The target is a HigA family addiction module antitoxin from Idiomarinaceae, or possibly one domain of that protein.

Target sequence: MRLQMNRVPTHPGTVLLERILKPRQLSLQKAAVNLGVSAKHLSEITRAMKPVTPSMAYRIELATGFSAEMFLRMQIKHDLYQLRQQHFDDVTAIT

The binding site combines helical residues of the target (Val15, Arg19, Arg24, Thr64, Glu69, Met70, Arg73, Met74 and Lys77) with two loop stretches, Gln4 to Val8 and Gly65 to Ser67. The binder is an 85-residue minibinder.

Starting design: MTRLQRRIAAILLPASAEVLALVRNADPSITDAELDARFDKILDRFKAKIEKEGEEAGGTPEAQADVMKALGRLISVYYFAQLEQ

A model of the two together, with the target as the first chain:
Amino acid sequence: MRLQMNRVPTHPGTVLLERILKPRQLSLQKAAVNLGVSAKHLSEITRAMKPVTPSMAYRIELATGFSAEMFLRMQIKHDLYQLRQQHFDDVTAIT
Amino acid sequence: MTRLQRRIAAILLPASAEVLALVRNADPSITDAELDARFDKILDRFKAKIEKEGEEAGGTPEAQADVMKALGRLISVYYFAQLEQ
């Protein structure tokens, strides 16, 4: 039997920080101007404290060419992983 | 499509194939850090080619934007391939 290797899904804000901001030596302040958002909001995303929303994903695509769909799929995978770690007493199967 | 955009597309085709092969053939037991390191080697090689094309096209703001978007597309291939696993 082969066990599937499970890794913690990368938060899309980490990709924004590590693959866009750091390689370009862009400060959060300058990147926030390019994206049309507050530096505080952008900082929270890069620290995985806030989600990359569809609006933010599209802003990133317009500014950088990184796929908005990529960011949204990463966010979904991250969120579902976190939810699967929780217990829901109030849900029963539909039959 | 501009001449620069055509030359970049010709680089992105084999680059994307190498990235897809990396992700699809990787041993499931390797760490995320090791997979990233292998991807970085591919990225560095093709980034140099794409950036050279941008400089040969004049290094204008338009050329720099085309280069940035091409790198974004290539990095997106890496993450899309992982999402399909």
């Amino acid at each position: 039997m082969r066990l599937q290797m499970n890794r913690v899904p990368t938060h899309p804000g980490t990709v924004l920080l590590e693959r866009i901001l750091k390689p370009r030596q862009l400060s959060l302040q300058k990147a926030a101007v390019n994206l049309g958002v507050s530096a505080k909001h952008l900082s929270e995303i890069t620290r995985a404290m806030k989600p990359v929303t569809p609006s933010m994903a599209y802003r990133i695509e317009l500014a950088t060419g990184f796929s908005a769909e990529m960011f949204l799929r990463m966010q979904i995978k991250h969120d579902l992983y976190q939810l699967r770690q929780q217990h829901f007493d109030d849900v029963t199967a539909i039959t | 499509m501009t001449r620069l955009q055509r030359r970049i597309a010709a680089i992105l085709l084999p680059a994307s194939a190498e990235v897809l092969a990396l992700v699809r053939n990787a041993d499931p037991s390797i760490t995320d850090a090791e997979l990233d390191a292998r991807f970085d080697k591919i990225l560095d090689r093709f980034k140099a080619k794409i950036e050279k094309e941008g400089e040969e096209a004049g290094g204008t703001p338009e050329a720099q934007a085309d280069v940035m978007k091409a790198l974004g597309r290539l990095i997106s291939v890496y993450y899309f391939a992982q999402l399909e696993q």

All structures and binding outcomes described here are computed predictions, not measurements. Each design mutates the template, meaning the best binder so far. At the start, the binder's helix 2 faces target Arg7 and Arg19, while its helix 3 runs across target Phe66, Met70 and Met74.

Ser76Tyr, in helix 3, is predicted to bind more weakly than the starting design. The serine hydrogen bonds to the backbone of target Ser67, whereas the tyrosine packs against target Met70, Arg73 and Met74. The binder shifts and loses contact with target Thr64 and Gly65, suggesting that the ring cannot be accommodated in the original pose. The template keeps Ser76.

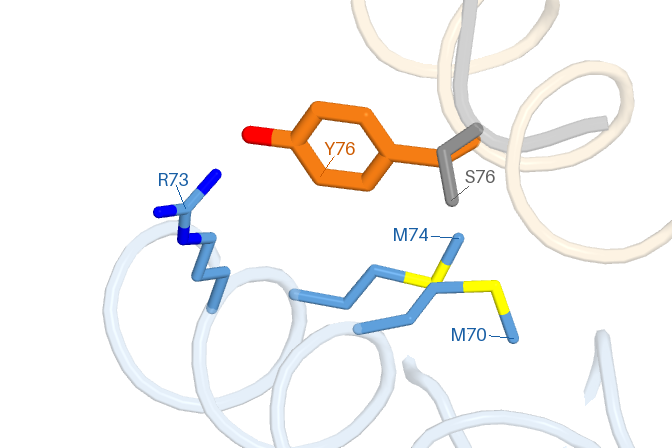
Ser76Tyr near target Met70, Arg73 and Met74, with the old binder laid onto the new pose, the old side chain in gray, the new one in orange and target residues in blue. Here and below, any dashes link polar atoms that lie close in one sampled model; the text follows the consensus of the predictions, so the two can differ.

With Leu71Gln, Ser76Met, Tyr79Phe and Phe80Tyr together, all in helix 3, predicted affinity rises sharply. Position 71 has no steady target contact before or after. Met76 trades the serine's hydrogen bond for packing against target Phe66 and Met70, a plausible match for a flexible, nonpolar side chain. Phe79 still lies against target Val15, Arg19 and Met74, but loses the Met70 contact and the hydrogen bond to Arg19. Tyr80 stays against target Ser67 and Met70, leaves Arg73, and adds hydrogen bonds to Ser67, Glu69 and the Met70 backbone. This comparison cannot assign the gain to any one mutation, and all four enter the template.

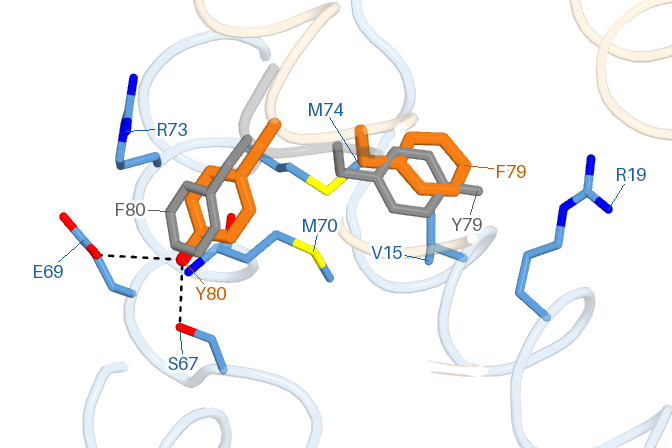
Tyr79Phe and Phe80Tyr with target Val15, Arg19, Ser67, Glu69, Met70, Arg73 and Met74.

Phe39Tyr, in helix 2, ranks far lower. The phenylalanine packs against target Arg19, but the tyrosine variant yields no reliable model of the complex, so there are no new contacts to interpret. The added hydroxyl may lack room or a bonding partner. Phe39 stays.

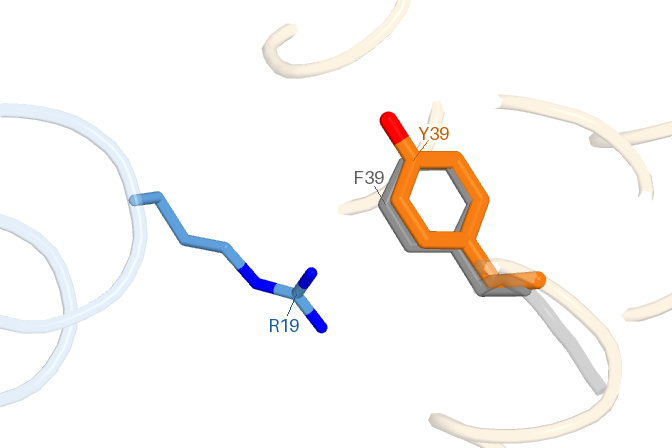
Phe39Tyr beside target Arg19.

Leu83Phe, near the end of helix 3, is predicted to destabilize the complex greatly. The leucine rests against target Arg73, Met74 and Lys77. The phenylalanine keeps Lys77 but otherwise meets target Pro9 and Thr10, and the binder moves, breaking the hydrogen bonds from its Tyr80 to target Ser67 and Glu69. The ring seems a poor fit for the leucine's place, and the template is unchanged.

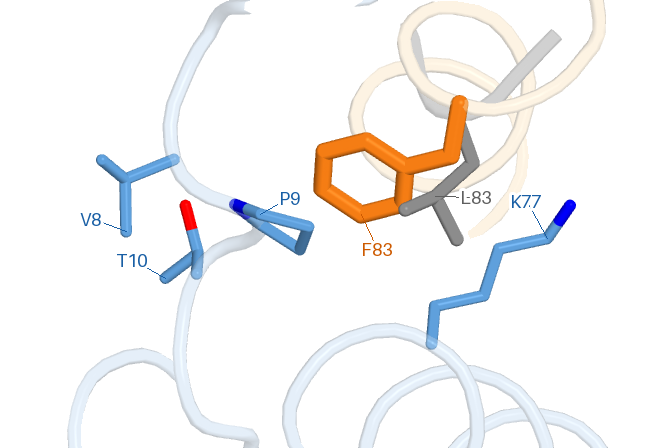
Leu83Phe near target Val8, Pro9, Thr10 and Lys77, with the old binder laid onto the new pose.

Leu83Thr is also expected to hurt badly. The threonine hydrogen bonds to target Lys77 and touches Pro9, but gives up Arg73 and Met74. The pose again shifts, and binder Phe79 comes away from target Arg19. New salt bridges from helix 2 to target Arg2 and Arg7 do not appear to compensate. A short, polar side chain probably cannot cover the surface that leucine does, so Leu83 is retained.

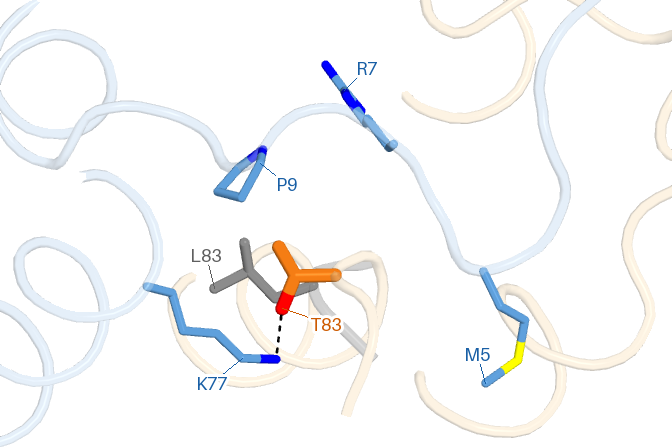
Leu83Thr near target Met5, Arg7, Pro9 and Lys77, with the old binder laid onto the new pose.

Gly72Thr, in helix 3, is predicted to bind more tightly. The glycine only grazes target Phe66, while the threonine packs against it, probably filling space that a residue without a side chain leaves empty. Binder Asp36 regains a salt bridge to target Arg19 that the starting design has, and binder Phe79 reaches target Met70, although binder Met68 leaves target Arg24. Thr72 is carried forward.

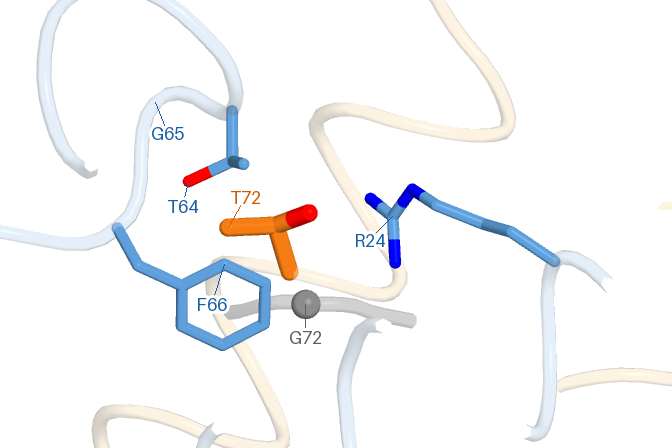
Gly72Thr with target Arg24, Thr64, Gly65 and Phe66.

Tyr80Phe leaves predicted affinity about the same. The phenylalanine packs against target Ser67 and Met70 but makes none of the tyrosine's hydrogen bonds. Those bonds therefore seem to add little, perhaps because water serves these polar groups equally well. The template keeps Tyr80.

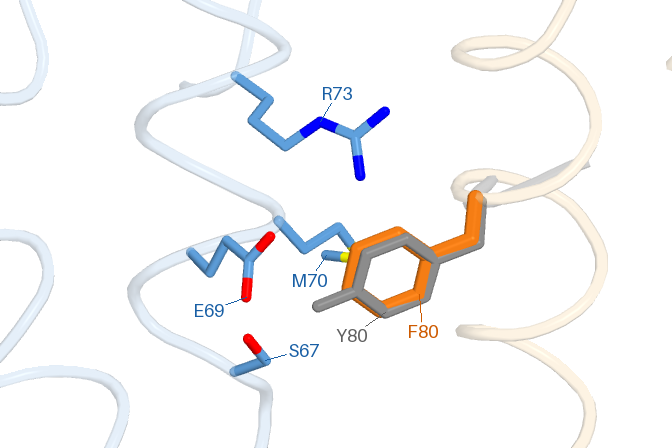
Tyr80Phe with target Ser67, Glu69, Met70 and Arg73.

With Leu83Trp, predicted affinity falls steeply. In this template the leucine touches target Arg73 and Met74, and the tryptophan extends that to Met70 and Lys77. However, the binder is displaced: its Asp36 and Phe79 lose target Arg19, and its Tyr80 loses the hydrogen bond to target Glu69. The broader local contact apparently comes at the expense of the fit elsewhere, and the mutation is dropped.

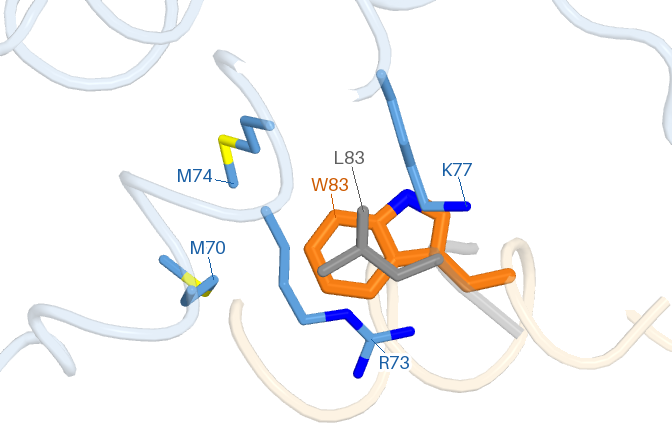
Leu83Trp against target Met70, Arg73, Met74 and Lys77, with the old binder laid onto the new pose.

Phe79Tyr, a return to the starting residue, is predicted to stabilize the complex. Both rings pack against target Val15, Arg19, Met70 and Met74, and the tyrosine adds a hydrogen bond to Arg19. Since the packing partners are unchanged, that bond is the likely source of the gain. Tyr79 joins the template.

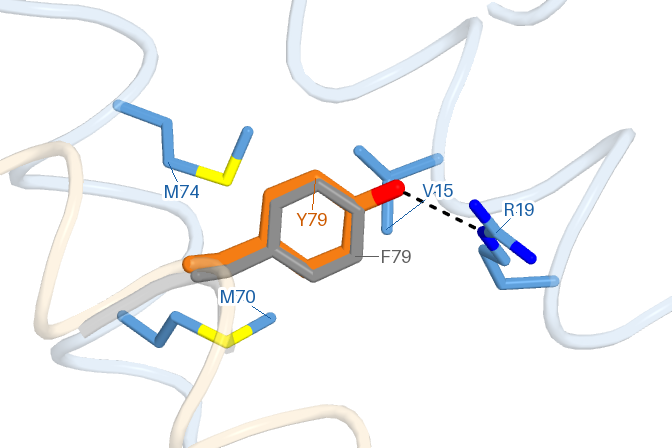
Phe79Tyr among target Val15, Arg19, Met70 and Met74.

Ile30Glu, in the loop before helix 2, ranks level with the template. The isoleucine hardly reaches target Arg7, and the glutamate variant forms a backbone hydrogen bond with it. No salt bridge appears, despite the opposite charges. Ile30 stays.

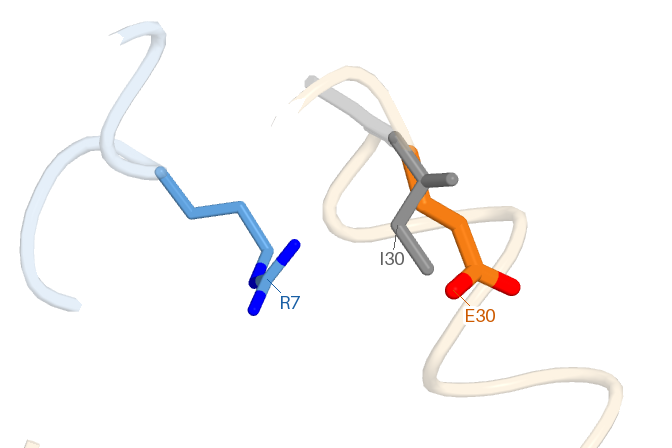
Ile30Glu beside target Arg7.

The combination of Pro28Ala, Ala63Asp, Tyr80Met and Leu83Tyr is predicted to bind much more weakly. Loop position 28 only brushes the target's N-terminal stretch with either residue, and position 63 in helix 3 makes no lasting contact. Met80 packs against target Met70 and Lys77 without the tyrosine's hydrogen bonds. Tyr83 leaves target Arg73, Met74 and Lys77 to touch Pro9 and hydrogen bond to Thr10, and the pose shifts. This resembles Leu83Phe, which makes position 83 a suspect, but the four effects cannot be separated. None is kept.

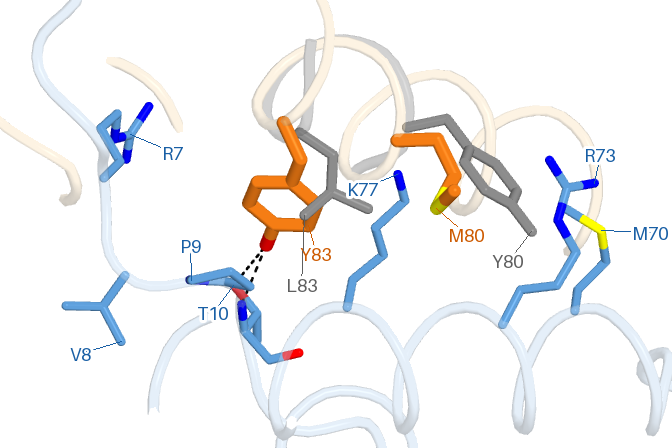
Leu83Tyr and Tyr80Met with target Arg7, Val8, Pro9, Thr10, Met70, Arg73 and Lys77, the old binder laid onto the new pose.

Asp66Glu, in helix 3 of the binder, is expected to make no real difference. Neither residue holds a contact with the target, and the charge is conserved. The template retains the aspartate.

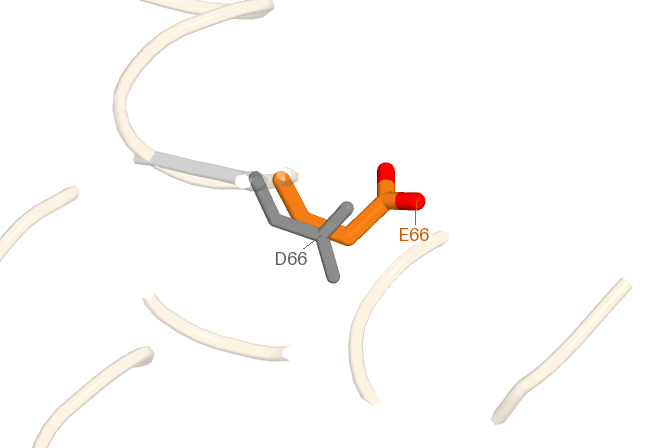
Asp66Glu, with no target residue close enough to be drawn.

Asp36Tyr, Phe39Leu, Tyr78Trp and Gln82Asn together rank far below the template. In helix 2, Tyr36 replaces a salt bridge to target Arg19 with a hydrogen bond to target Thr10, and Leu39 scarcely touches the arginine that Phe39 packs against. In helix 3, Trp78 loses the tyrosine's slight contact with that same arginine, while Asn82 preserves a backbone hydrogen bond to target Lys77. Weaker engagement of target Arg19 is a reasonable explanation, though no single mutation can be blamed. The set is discarded.

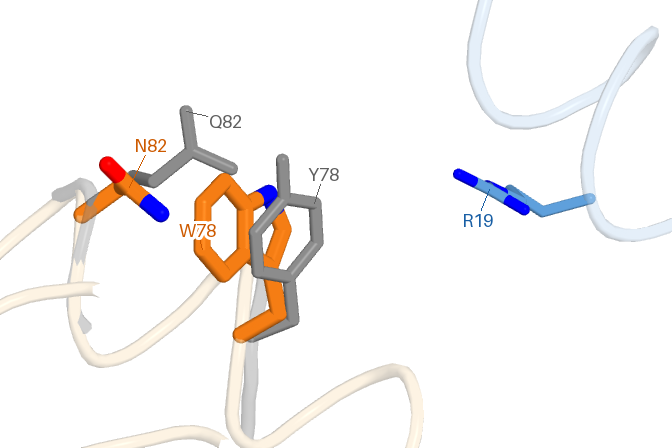
Gln82Asn and Tyr78Trp, with target Arg19.

For Leu43Phe, in helix 2, predicted affinity is essentially unchanged. The leucine has only a marginal contact with target Arg19 and the phenylalanine has no consistent one, so this position seems peripheral to the interface. Leu43 remains.

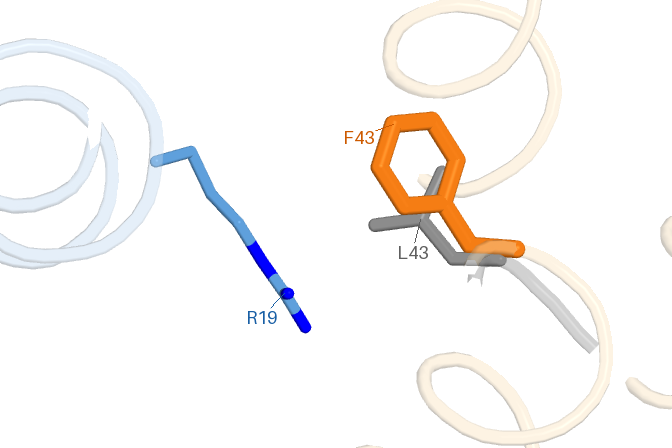
Leu43Phe near target Arg19.

Met76Phe is predicted to destabilize the complex severely. The methionine lies against target Phe66, Ser67 and Met70, and the phenylalanine keeps only Met70. Its neighbors lose contacts too: binder Ile75 with target Phe66, Tyr79 with target Met70, and Tyr80 with target Glu69. Taken with Ser76Tyr, this suggests that a rigid ring fits poorly where methionine can bend to follow the surface. Met76 is kept.

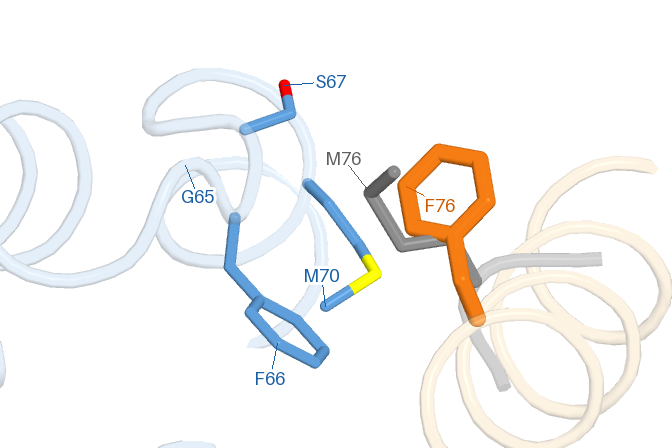
Met76Phe with target Gly65, Phe66, Ser67 and Met70.

Combining Thr72Ile, Met76Glu, Tyr79Met and Leu83Ile in helix 3 is expected to hurt a great deal. Ile72 packs against target Phe66, as the threonine does. Glu76 hydrogen bonds to the backbone of target Ser67 and touches Met70, but loses Phe66 and brings a charge to a largely nonpolar patch. Met79 holds target Val15, Met70 and Met74 while losing Arg19 entirely. Ile83 keeps target Arg73 and Met74, with a backbone hydrogen bond to Lys77 in place of packing. Positions 76 and 79 are plausible causes, but neither is isolated here, and the template stands.

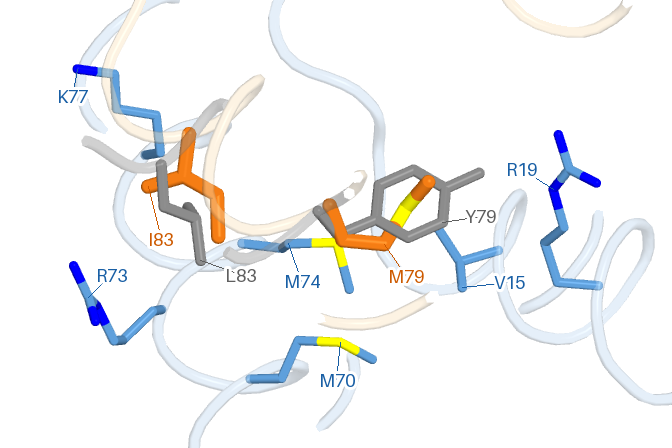
Tyr79Met and Leu83Ile with target Val15, Arg19, Met70, Arg73, Met74 and Lys77.

Ile30Thr ranks about equal to the template. Like Ile30Glu, it turns a glancing contact with target Arg7 into a backbone hydrogen bond without a predicted benefit, so this loop position appears tolerant. It is not carried forward.

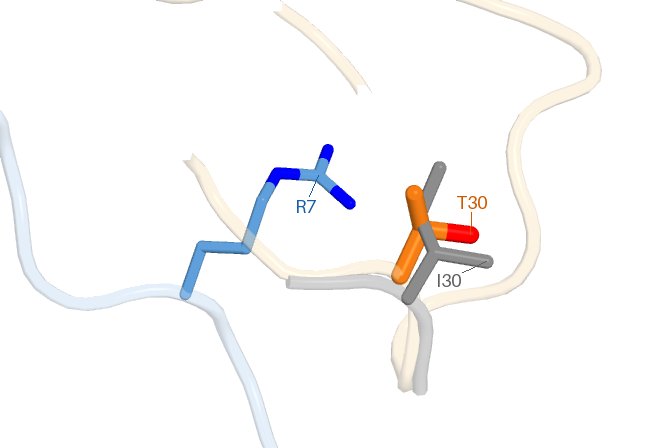
Ile30Thr beside target Arg7.

The best design overall is the template produced by Phe79Tyr. It differs from the start by Leu71Gln, Gly72Thr, Ser76Met and Phe80Tyr, ranks far higher, and has a confidently predicted interface.

Final design: MTRLQRRIAAILLPASAEVLALVRNADPSITDAELDARFDKILDRFKAKIEKEGEEAGGTPEAQADVMKAQTRLIMVYYYAQLEQ

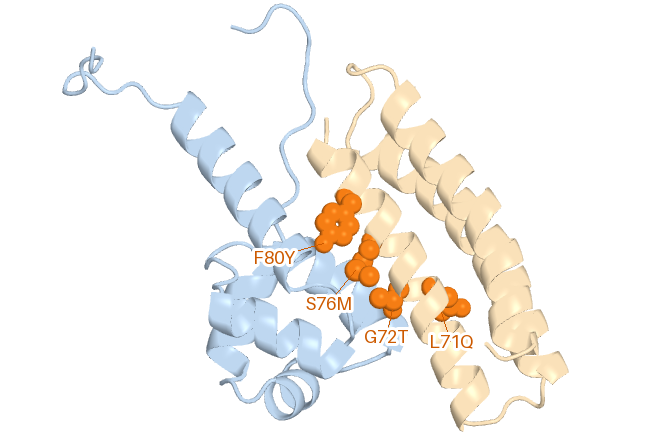
The whole final complex, with the target in pale blue, the binder in pale orange and the side chains that differ from the start as orange spheres.

Against this target, the predictions favor a helix whose side chains closely fit the nonpolar surface of target Val15, Phe66, Met70 and Met74. On the binder, that means threonine rather than glycine at 72, beside Ile75 on target Phe66, a flexible methionine at 76, and leucine at 83 against target Arg73, Met74 and Lys77. Position 80 does equally well with tyrosine or phenylalanine. The favored designs also surround target Arg19, with salt bridges from binder Asp36 and Asp40, packing from Phe39, and a tyrosine at 79 that both packs and hydrogen bonds.

The predictions argue against aromatic rings at binder positions 76 and 83, threonine at 83, tyrosine at 39, and combinations that strip contacts from target Arg19. The mutations tried at binder positions 30, 43 and 66 make little difference. Added contacts are not enough in themselves: every design here that shifts the binder's pose ranks lower than its template.